Scientist: Which surface of the target does this antibody Fv cover?

Colleague: It covers the end of a helix, the following loop, and two short strands joined by a turn, on an AlpA family transcriptional regulator from Azonexus.

Scientist: The target sequence is: MVNKEKVLAEEEKLVARQRAEARRAIVHQLLEQFSRLPNEAHVRLPVVMALYACSAATVWRNVKTGAVPVPRKFGSRVTAWNVGELRASLAA

The starting heavy and light chains are: VH: EVQLVESGGGLVQPGGSLRLSCAASGFTFGFYVMSWVRQAPGKGLEWVSLISGNGSNIYYADSVKGRFTISRDNSKNTLYLQMNSLRAEDTAVYYCARFDLEEDYWYFDVWGQGTLVTVSS VL: DIQMTQSPSSLSASVGDRVTITCQASQDISDYLNWYQQKPGKAPKLLIYDATSLQTGVPSRFSGSGSGTDFTFTISSLQPEDIATYYCQQHDDLRFTFGQGTKVEIK

Backbone model:
Amino acid sequence: MVNKEKVLAEEEKLVARQRAEARRAIVHQLLEQFSRLPNEAHVRLPVVMALYACSAATVWRNVKTGAVPVPRKFGSRVTAWNVGELRASLAA
Amino acid sequence: EVQLVESGGGLVQPGGSLRLSCAASGFTFGFYVMSWVRQAPGKGLEWVSLISGNGSNIYYADSVKGRFTISRDNSKNTLYLQMNSLRAEDTAVYYCARFDLEEDYWYFDVWGQGTLVTVSS
Amino acid sequence: DIQMTQSPSSLSASVGDRVTITCQASQDISDYLNWYQQKPGKAPKLLIYDATSLQTGVPSRFSGSGSGTDFTFTISSLQPEDIATYYCQQHDDLRFTFGQGTKVEIK
């Protein structure tokens, strides 16, 4: 009885750790991709969320305030940010 | 109630300068992108300029770039447009507008009543 | 810049008539099109955003349709208070452009 509850708690811990590691790996990959892009390139919302370490809702709120640059539209519901503008914003 | 009230319009000679003001109330001014849009007498609407909430991102129409300067003072809830080297084609009613930007939905949701600028000899 | 062409430039109709205004973009703008109403002597007012979505508080007789380059604005049953000039406006890029306007009058 007690060993069973301990085993389930350890399994929940392991799953939570694996998910946190996967999230960190995704963020690291996005930031590595960003670091190699030319300033003329454009990136989509997941990269911007990684750069500013915030939710999608926070990205959009900060576009209005000016903490995040205004994105460009490319038709077919594609919204993307200029890499050079993001770099300038982050350096400020 | 959200309100925008423009002032500072008037008659000015070509080559002259004028500064427009827009007093905002009823919302958190520094959280919103603000814009100027103008309308020549008997003509349609023309976007002029856009400024982000903290003032760091500024955009101009090609027709005014280099002559007009948009600015804001969030401590006074006021938007400004400094207009230099004015020309006859700048004659218009100038509207202050609040720009809303929810993901890819972008629109001017609140407008002032406008202030008339006449550029004439 | 993206050119927005409205048709017609003006129209007259009777109360109760169906009114249709068209707007054509010089390039594909997806559904990034807004419609504004400007009553005589007044500031513009947003009616429809993103081609088809009705702004809060706007009567249901107003509607919009279309995507890409061809858009339509409709008043299903014209009312006396609908005397105004109507503008389409693209927001596909930051250099926003408006149609030249369509003046709607009552016969």

Numbering runs sequentially along each chain, not by an antibody scheme. How are the variants judged?

Colleague: Each is compared with the parent sequence, the best design up to that point. The structures and all effects on binding come from a model's assessment of the interface, not from measurement.

Scientist: What does N to S at heavy-chain position 57, in CDR-H2, do?

Colleague: Predicted binding is reduced, so N57 stays. The asparagine hydrogen-bonds to the backbone of target G66. Serine may be too short to reach, but the model cannot place this variant reliably.

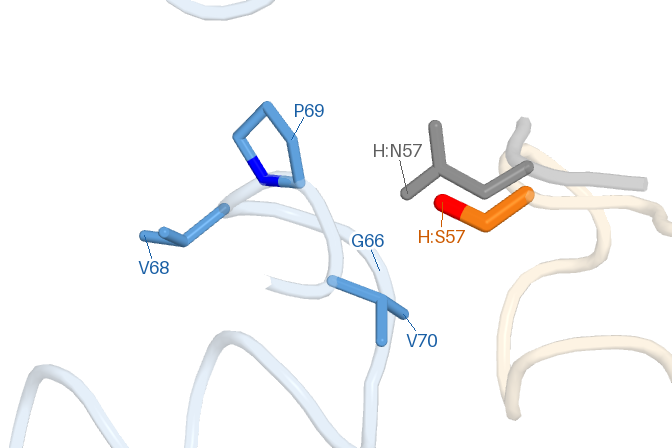
Heavy-chain N to S at position 57 near target G66, V68, P69 and V70, with the old side chain gray, the new one orange and target residues blue. Here and below, any dashes link polar atoms that lie close in one sampled model; only those that persist from model to model count as bonds in the text.

Scientist: And F to D at heavy-chain position 31, in CDR-H1?

Colleague: Predicted affinity is higher, and this becomes the parent sequence. Both residues only graze target K64 and T65, so contacts don't explain the gain. An acid may suit the lysine's surroundings better than a hydrophobic ring does.

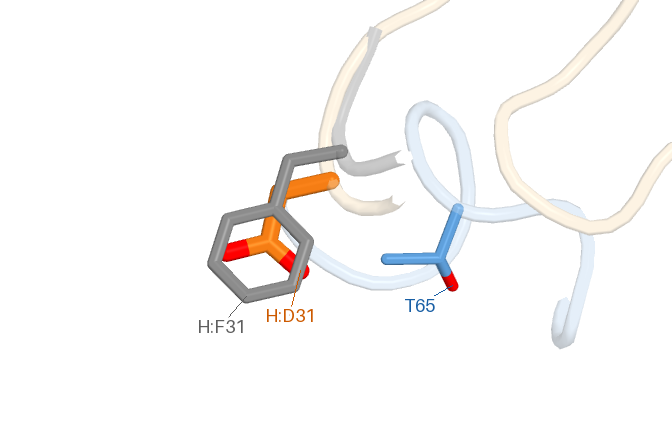
Heavy-chain F to D at position 31, beside target T65.

Scientist: What about D to W at heavy-chain position 100, in CDR-H3?

Colleague: That mutation is predicted to be harmful and is dropped. The aspartate forms a salt bridge with target K64, which a bulky, neutral tryptophan cannot replace. That may be why no dependable binding arrangement emerges.

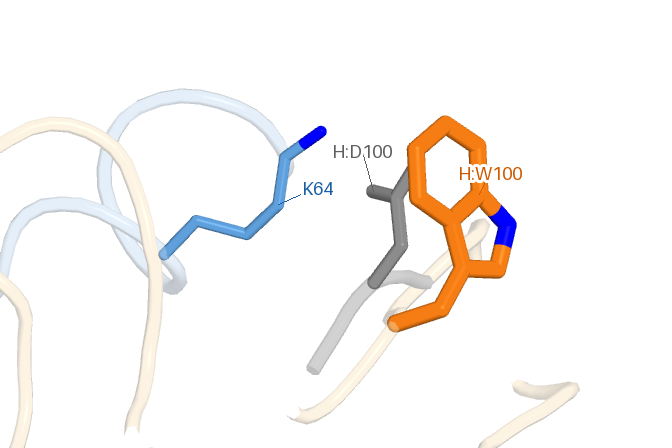
Heavy-chain D to W at position 100, with target K64.

Scientist: How does Y to F at light-chain position 32, in CDR-L1, fare?

Colleague: Predicted binding is essentially unchanged, and tyrosine stays. Either ring rests against target K73. The phenylalanine and light-chain D31 gain packing with target R77, but heavy-chain L101 leaves target W60, and heavy-chain D104 loses hydrogen bonds to target K73 and T79. These shifts may cancel.

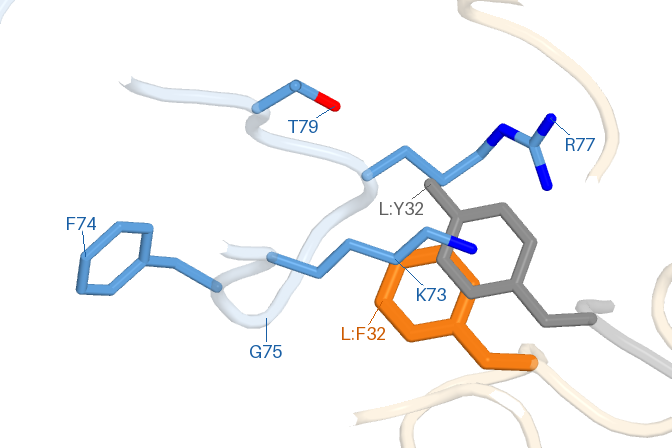
Light-chain Y to F at position 32, among target K73, F74, G75, R77 and T79.

Scientist: Suppose the heavy chain takes S to D at position 56 and E to Y at position 103?

Colleague: The variant is far less likely to bind, by the model, and is discarded. In the parent sequence, heavy-chain S56 hydrogen-bonds to the backbone of target G66, while heavy-chain E103 lies against target W60. The variant's placement is uncertain, and neither mutation can be blamed alone.

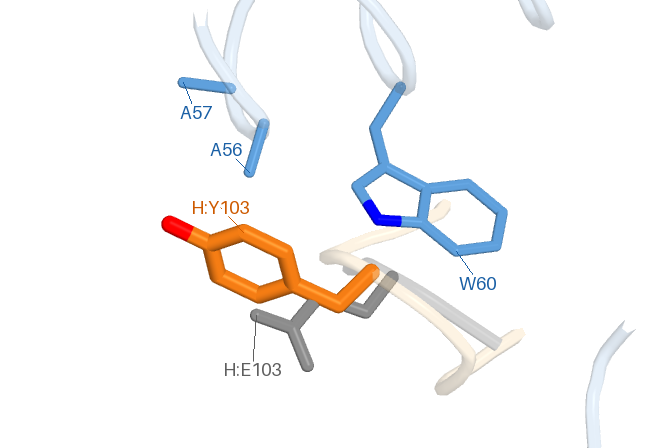
Heavy-chain E to Y at position 103, near target A56, A57 and W60.

Scientist: What follows from Y to K at heavy-chain position 59?

Colleague: Predicted affinity is much lower, so Y59 remains. Its ring covers target V70, a hydrophobic loop residue. A flexible, charged lysine is probably a poor partner for that valine, though there is no trustworthy structure of the variant to inspect.

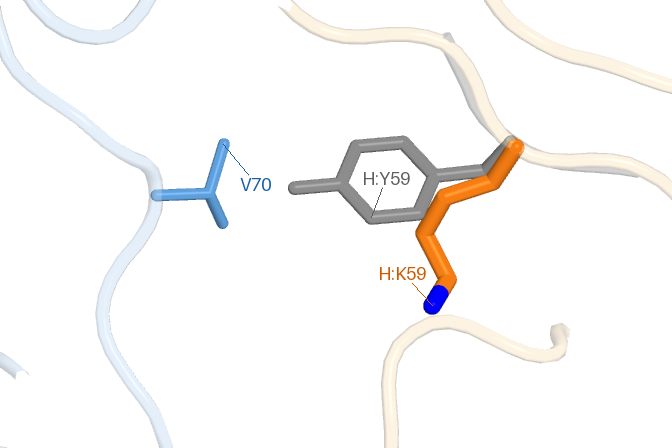
Heavy-chain Y to K at position 59, laid onto the parent sequence's pose beside target V70.

Scientist: Take two light-chain mutations, S to P at position 30 and D to F at position 92. What happens?

Colleague: Predicted binding is greatly improved, and both enter the parent sequence. The serine in CDR-L1 hardly reaches target R77, and the aspartate in CDR-L3 only skims target K73. Now proline fits against target G75 and S76, and phenylalanine against target K73 and F74. Light-chain Y32 gains hydrogen bonds to the backbone of target G75 and R77, and heavy-chain L101 reaches target V63. Nonpolar side chains seem to seat the light chain on the strands and turn, though the credit belongs to the pair.

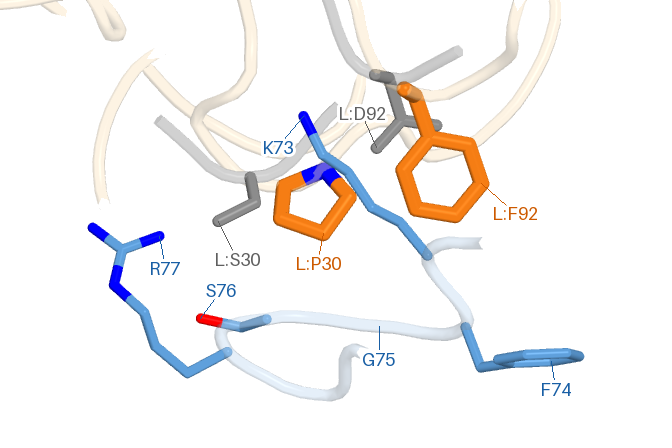
Light-chain S to P at position 30 and D to F at position 92, along target K73 through R77.

Scientist: In heavy-chain CDR-H2, what about S to N at position 52 with N to H at position 54?

Colleague: Together they are expected to reduce affinity, and neither is kept. Asparagine presses on target T65 and G66, which serine only brushes. Histidine keeps the hydrogen bonds to target T65 but loses packing with G66. Heavy-chain S56 and N57 lose bonds to the target loop's backbone, and heavy-chain L101 leaves target W60. The added bulk may disturb a close fit.

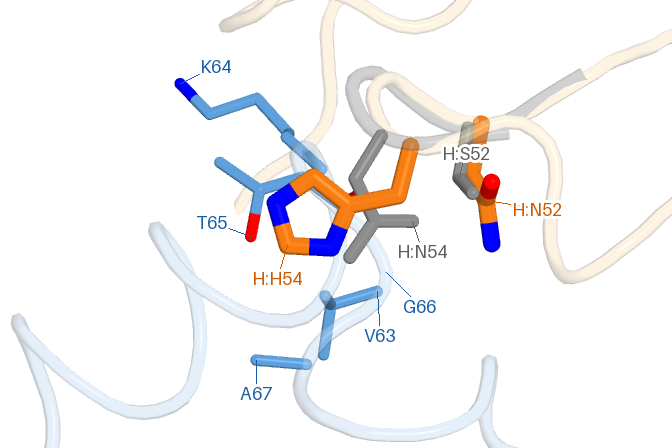
Heavy-chain S to N at position 52 and N to H at position 54, by target V63 through A67.

Scientist: And S to Y at heavy-chain position 52, with F to Y at light-chain position 92?

Colleague: Predicted binding is sharply reduced, so the parent sequence stands. Heavy-chain Y52 meets target T65, G66 and V70, but heavy-chain Y59 loses that valine and heavy-chain N57 loses its bond to the backbone of target V68. Light-chain Y92 gives up target F74 and scarcely meets K73, while light-chain Y32 loses its bond to target G75. Either mutation could contribute.

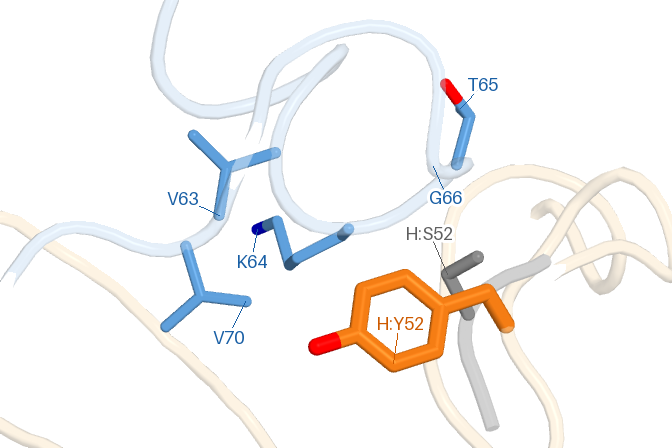
Heavy-chain S to Y at position 52, with target V63 through G66 and V70.

Scientist: How about V to F at heavy-chain position 33, with D to G at light-chain position 31?

Colleague: Predicted affinity is about the same, and neither is adopted. Valine contacts target K64, while phenylalanine also reaches V63 and V70. Glycine, like the aspartate, has little contact with target R77, which gains packing from light-chain Y32 and a salt bridge with light-chain D50. Possibly offsetting this, heavy-chain N57, heavy-chain L101 and light-chain P30 lose contacts with target V68, V63 and S76, respectively.

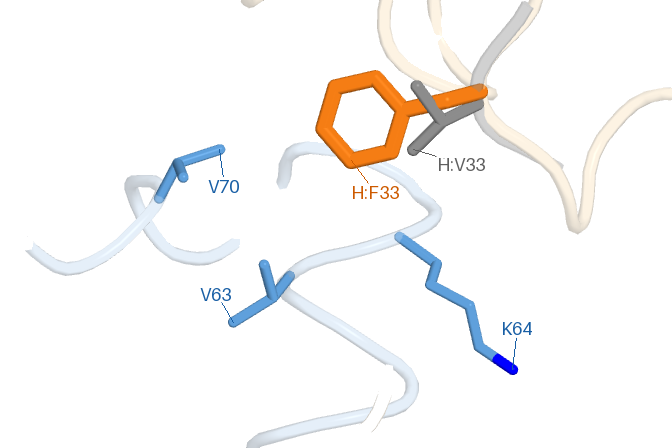
Heavy-chain V to F at position 33, near target V63, K64 and V70.

Scientist: What does V to L at heavy-chain position 33 do?

Colleague: It is expected to enhance affinity and joins the parent sequence. Leucine sits against target K64 as valine does, perhaps fitting the lysine's hydrocarbon stem better. Heavy-chain E102 gains contact with target W60, and the hydrogen bond from heavy-chain N57 moves from the backbone of target V68 to G66.

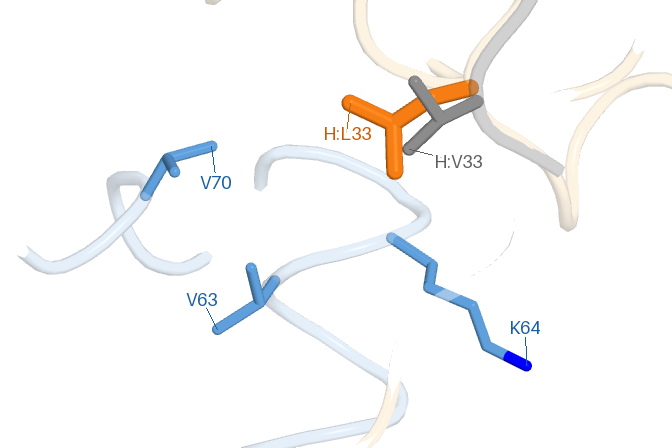
Heavy-chain V to L at position 33, near target V63, K64 and V70.

Scientist: And N to D at heavy-chain position 54?

Colleague: It is predicted to be harmless, but offers no clear gain and isn't kept. Aspartate retains the packing on target T65 and G66 and the backbone-to-backbone bond with T65, losing the side-chain bond. Heavy-chain E103 gains a salt bridge with target R77, and heavy-chain D104 bonds to target K73 and T79. Against that, heavy-chain E102 loses target W60, and light-chain Y32 its bond to target G75.

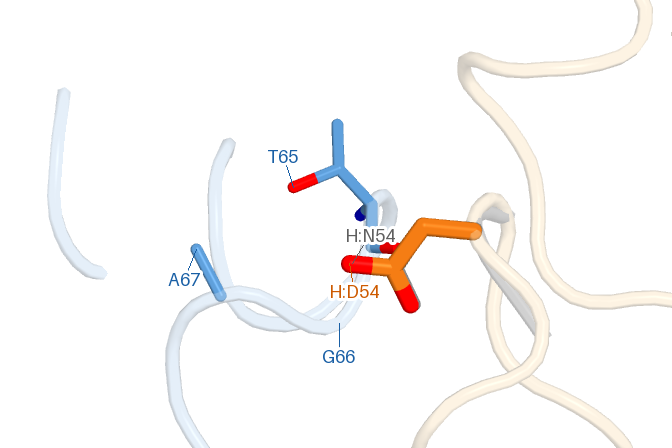
Heavy-chain N to D at position 54, beside target T65, G66 and A67.

Scientist: What about Y to W at heavy-chain position 32, in CDR-H1?

Colleague: Predicted binding is effectively unchanged, so tyrosine remains. Both rings make only glancing contact with target K64, which probably leaves little for the swap to affect.

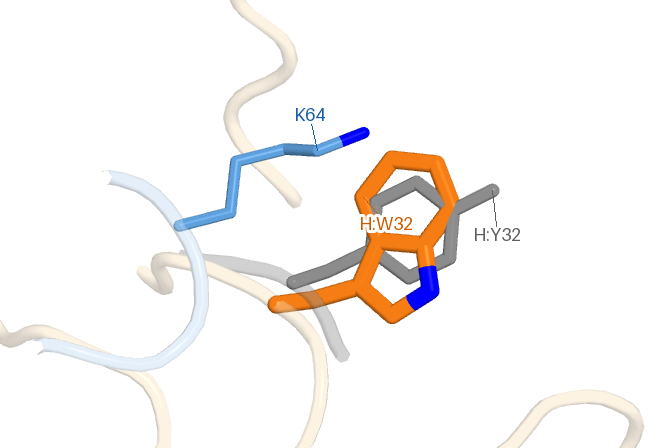
Heavy-chain Y to W at position 32, with target K64.

Scientist: How does S to Y at heavy-chain position 52 fare alone?

Colleague: By the model, this variant is much less likely to bind, and serine stays. The serine lies just off target V63 through G66, and with tyrosine the model finds no convincing complex. A residue with little contact may still matter because there is no room for anything large.

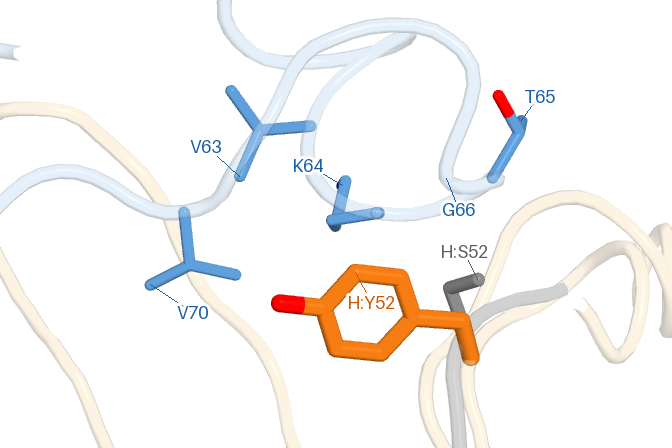
Heavy-chain S to Y at position 52, near target V63 through G66 and V70.

Scientist: And F to V at light-chain position 92?

Colleague: Predicted affinity is lower, so phenylalanine is retained. Its ring spans target K73, F74 and G75, whereas valine reaches only K73. Light-chain P30 picks up target R77, but light-chain Y32 loses its bonds to the target backbone and heavy-chain E102 loses target W60. This suggests the ring supports neighboring contacts as well as making its own.

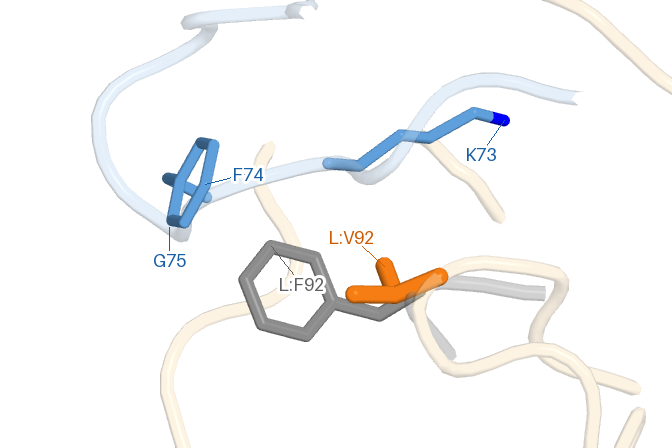
Light-chain F to V at position 92, against target K73, F74 and G75.

Scientist: Which design comes out best overall?

Colleague: The one with heavy-chain F to D at position 31 and V to L at position 33, plus light-chain S to P at position 30 and D to F at position 92. Its predicted binding is greatly improved over the start, and the model is confident in its interface.

Its sequences are: VH: EVQLVESGGGLVQPGGSLRLSCAASGFTFGDYLMSWVRQAPGKGLEWVSLISGNGSNIYYADSVKGRFTISRDNSKNTLYLQMNSLRAEDTAVYYCARFDLEEDYWYFDVWGQGTLVTVSS VL: DIQMTQSPSSLSASVGDRVTITCQASQDIPDYLNWYQQKPGKAPKLLIYDATSLQTGVPSRFSGSGSGTDFTFTISSLQPEDIATYYCQQHFDLRFTFGQGTKVEIK

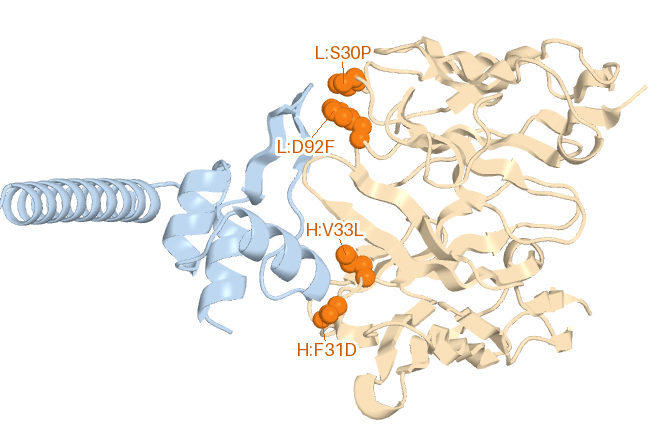
The final complex, with the target pale blue, the binder pale orange and side chains that differ from the start as orange spheres.

Scientist: So what does this target want from a binder?

Colleague: At the helix, the predictions favor surrounding target K64 with an acid and aliphatic packing, from heavy-chain D100, L33 and L101. They also prefer aspartate to phenylalanine at nearby heavy-chain position 31.

Along the loop, they favor compact polar residues that bond to the target backbone, such as heavy-chain N54, S56 and N57, with aspartate tolerated at 54. Target V70 is covered by the aromatic heavy-chain Y59 and W106.

On the strands and turn, they favor light-chain F92 together with P30, while light-chain Y32 and H91 supply hydrogen bonds.

They argue against bulk at heavy-chain position 52, serine at 57, lysine at 59, tryptophan at 100, and aspartate at 56 combined with tyrosine at 103. In the light chain, they disfavor trading the ring at position 92 for a short valine.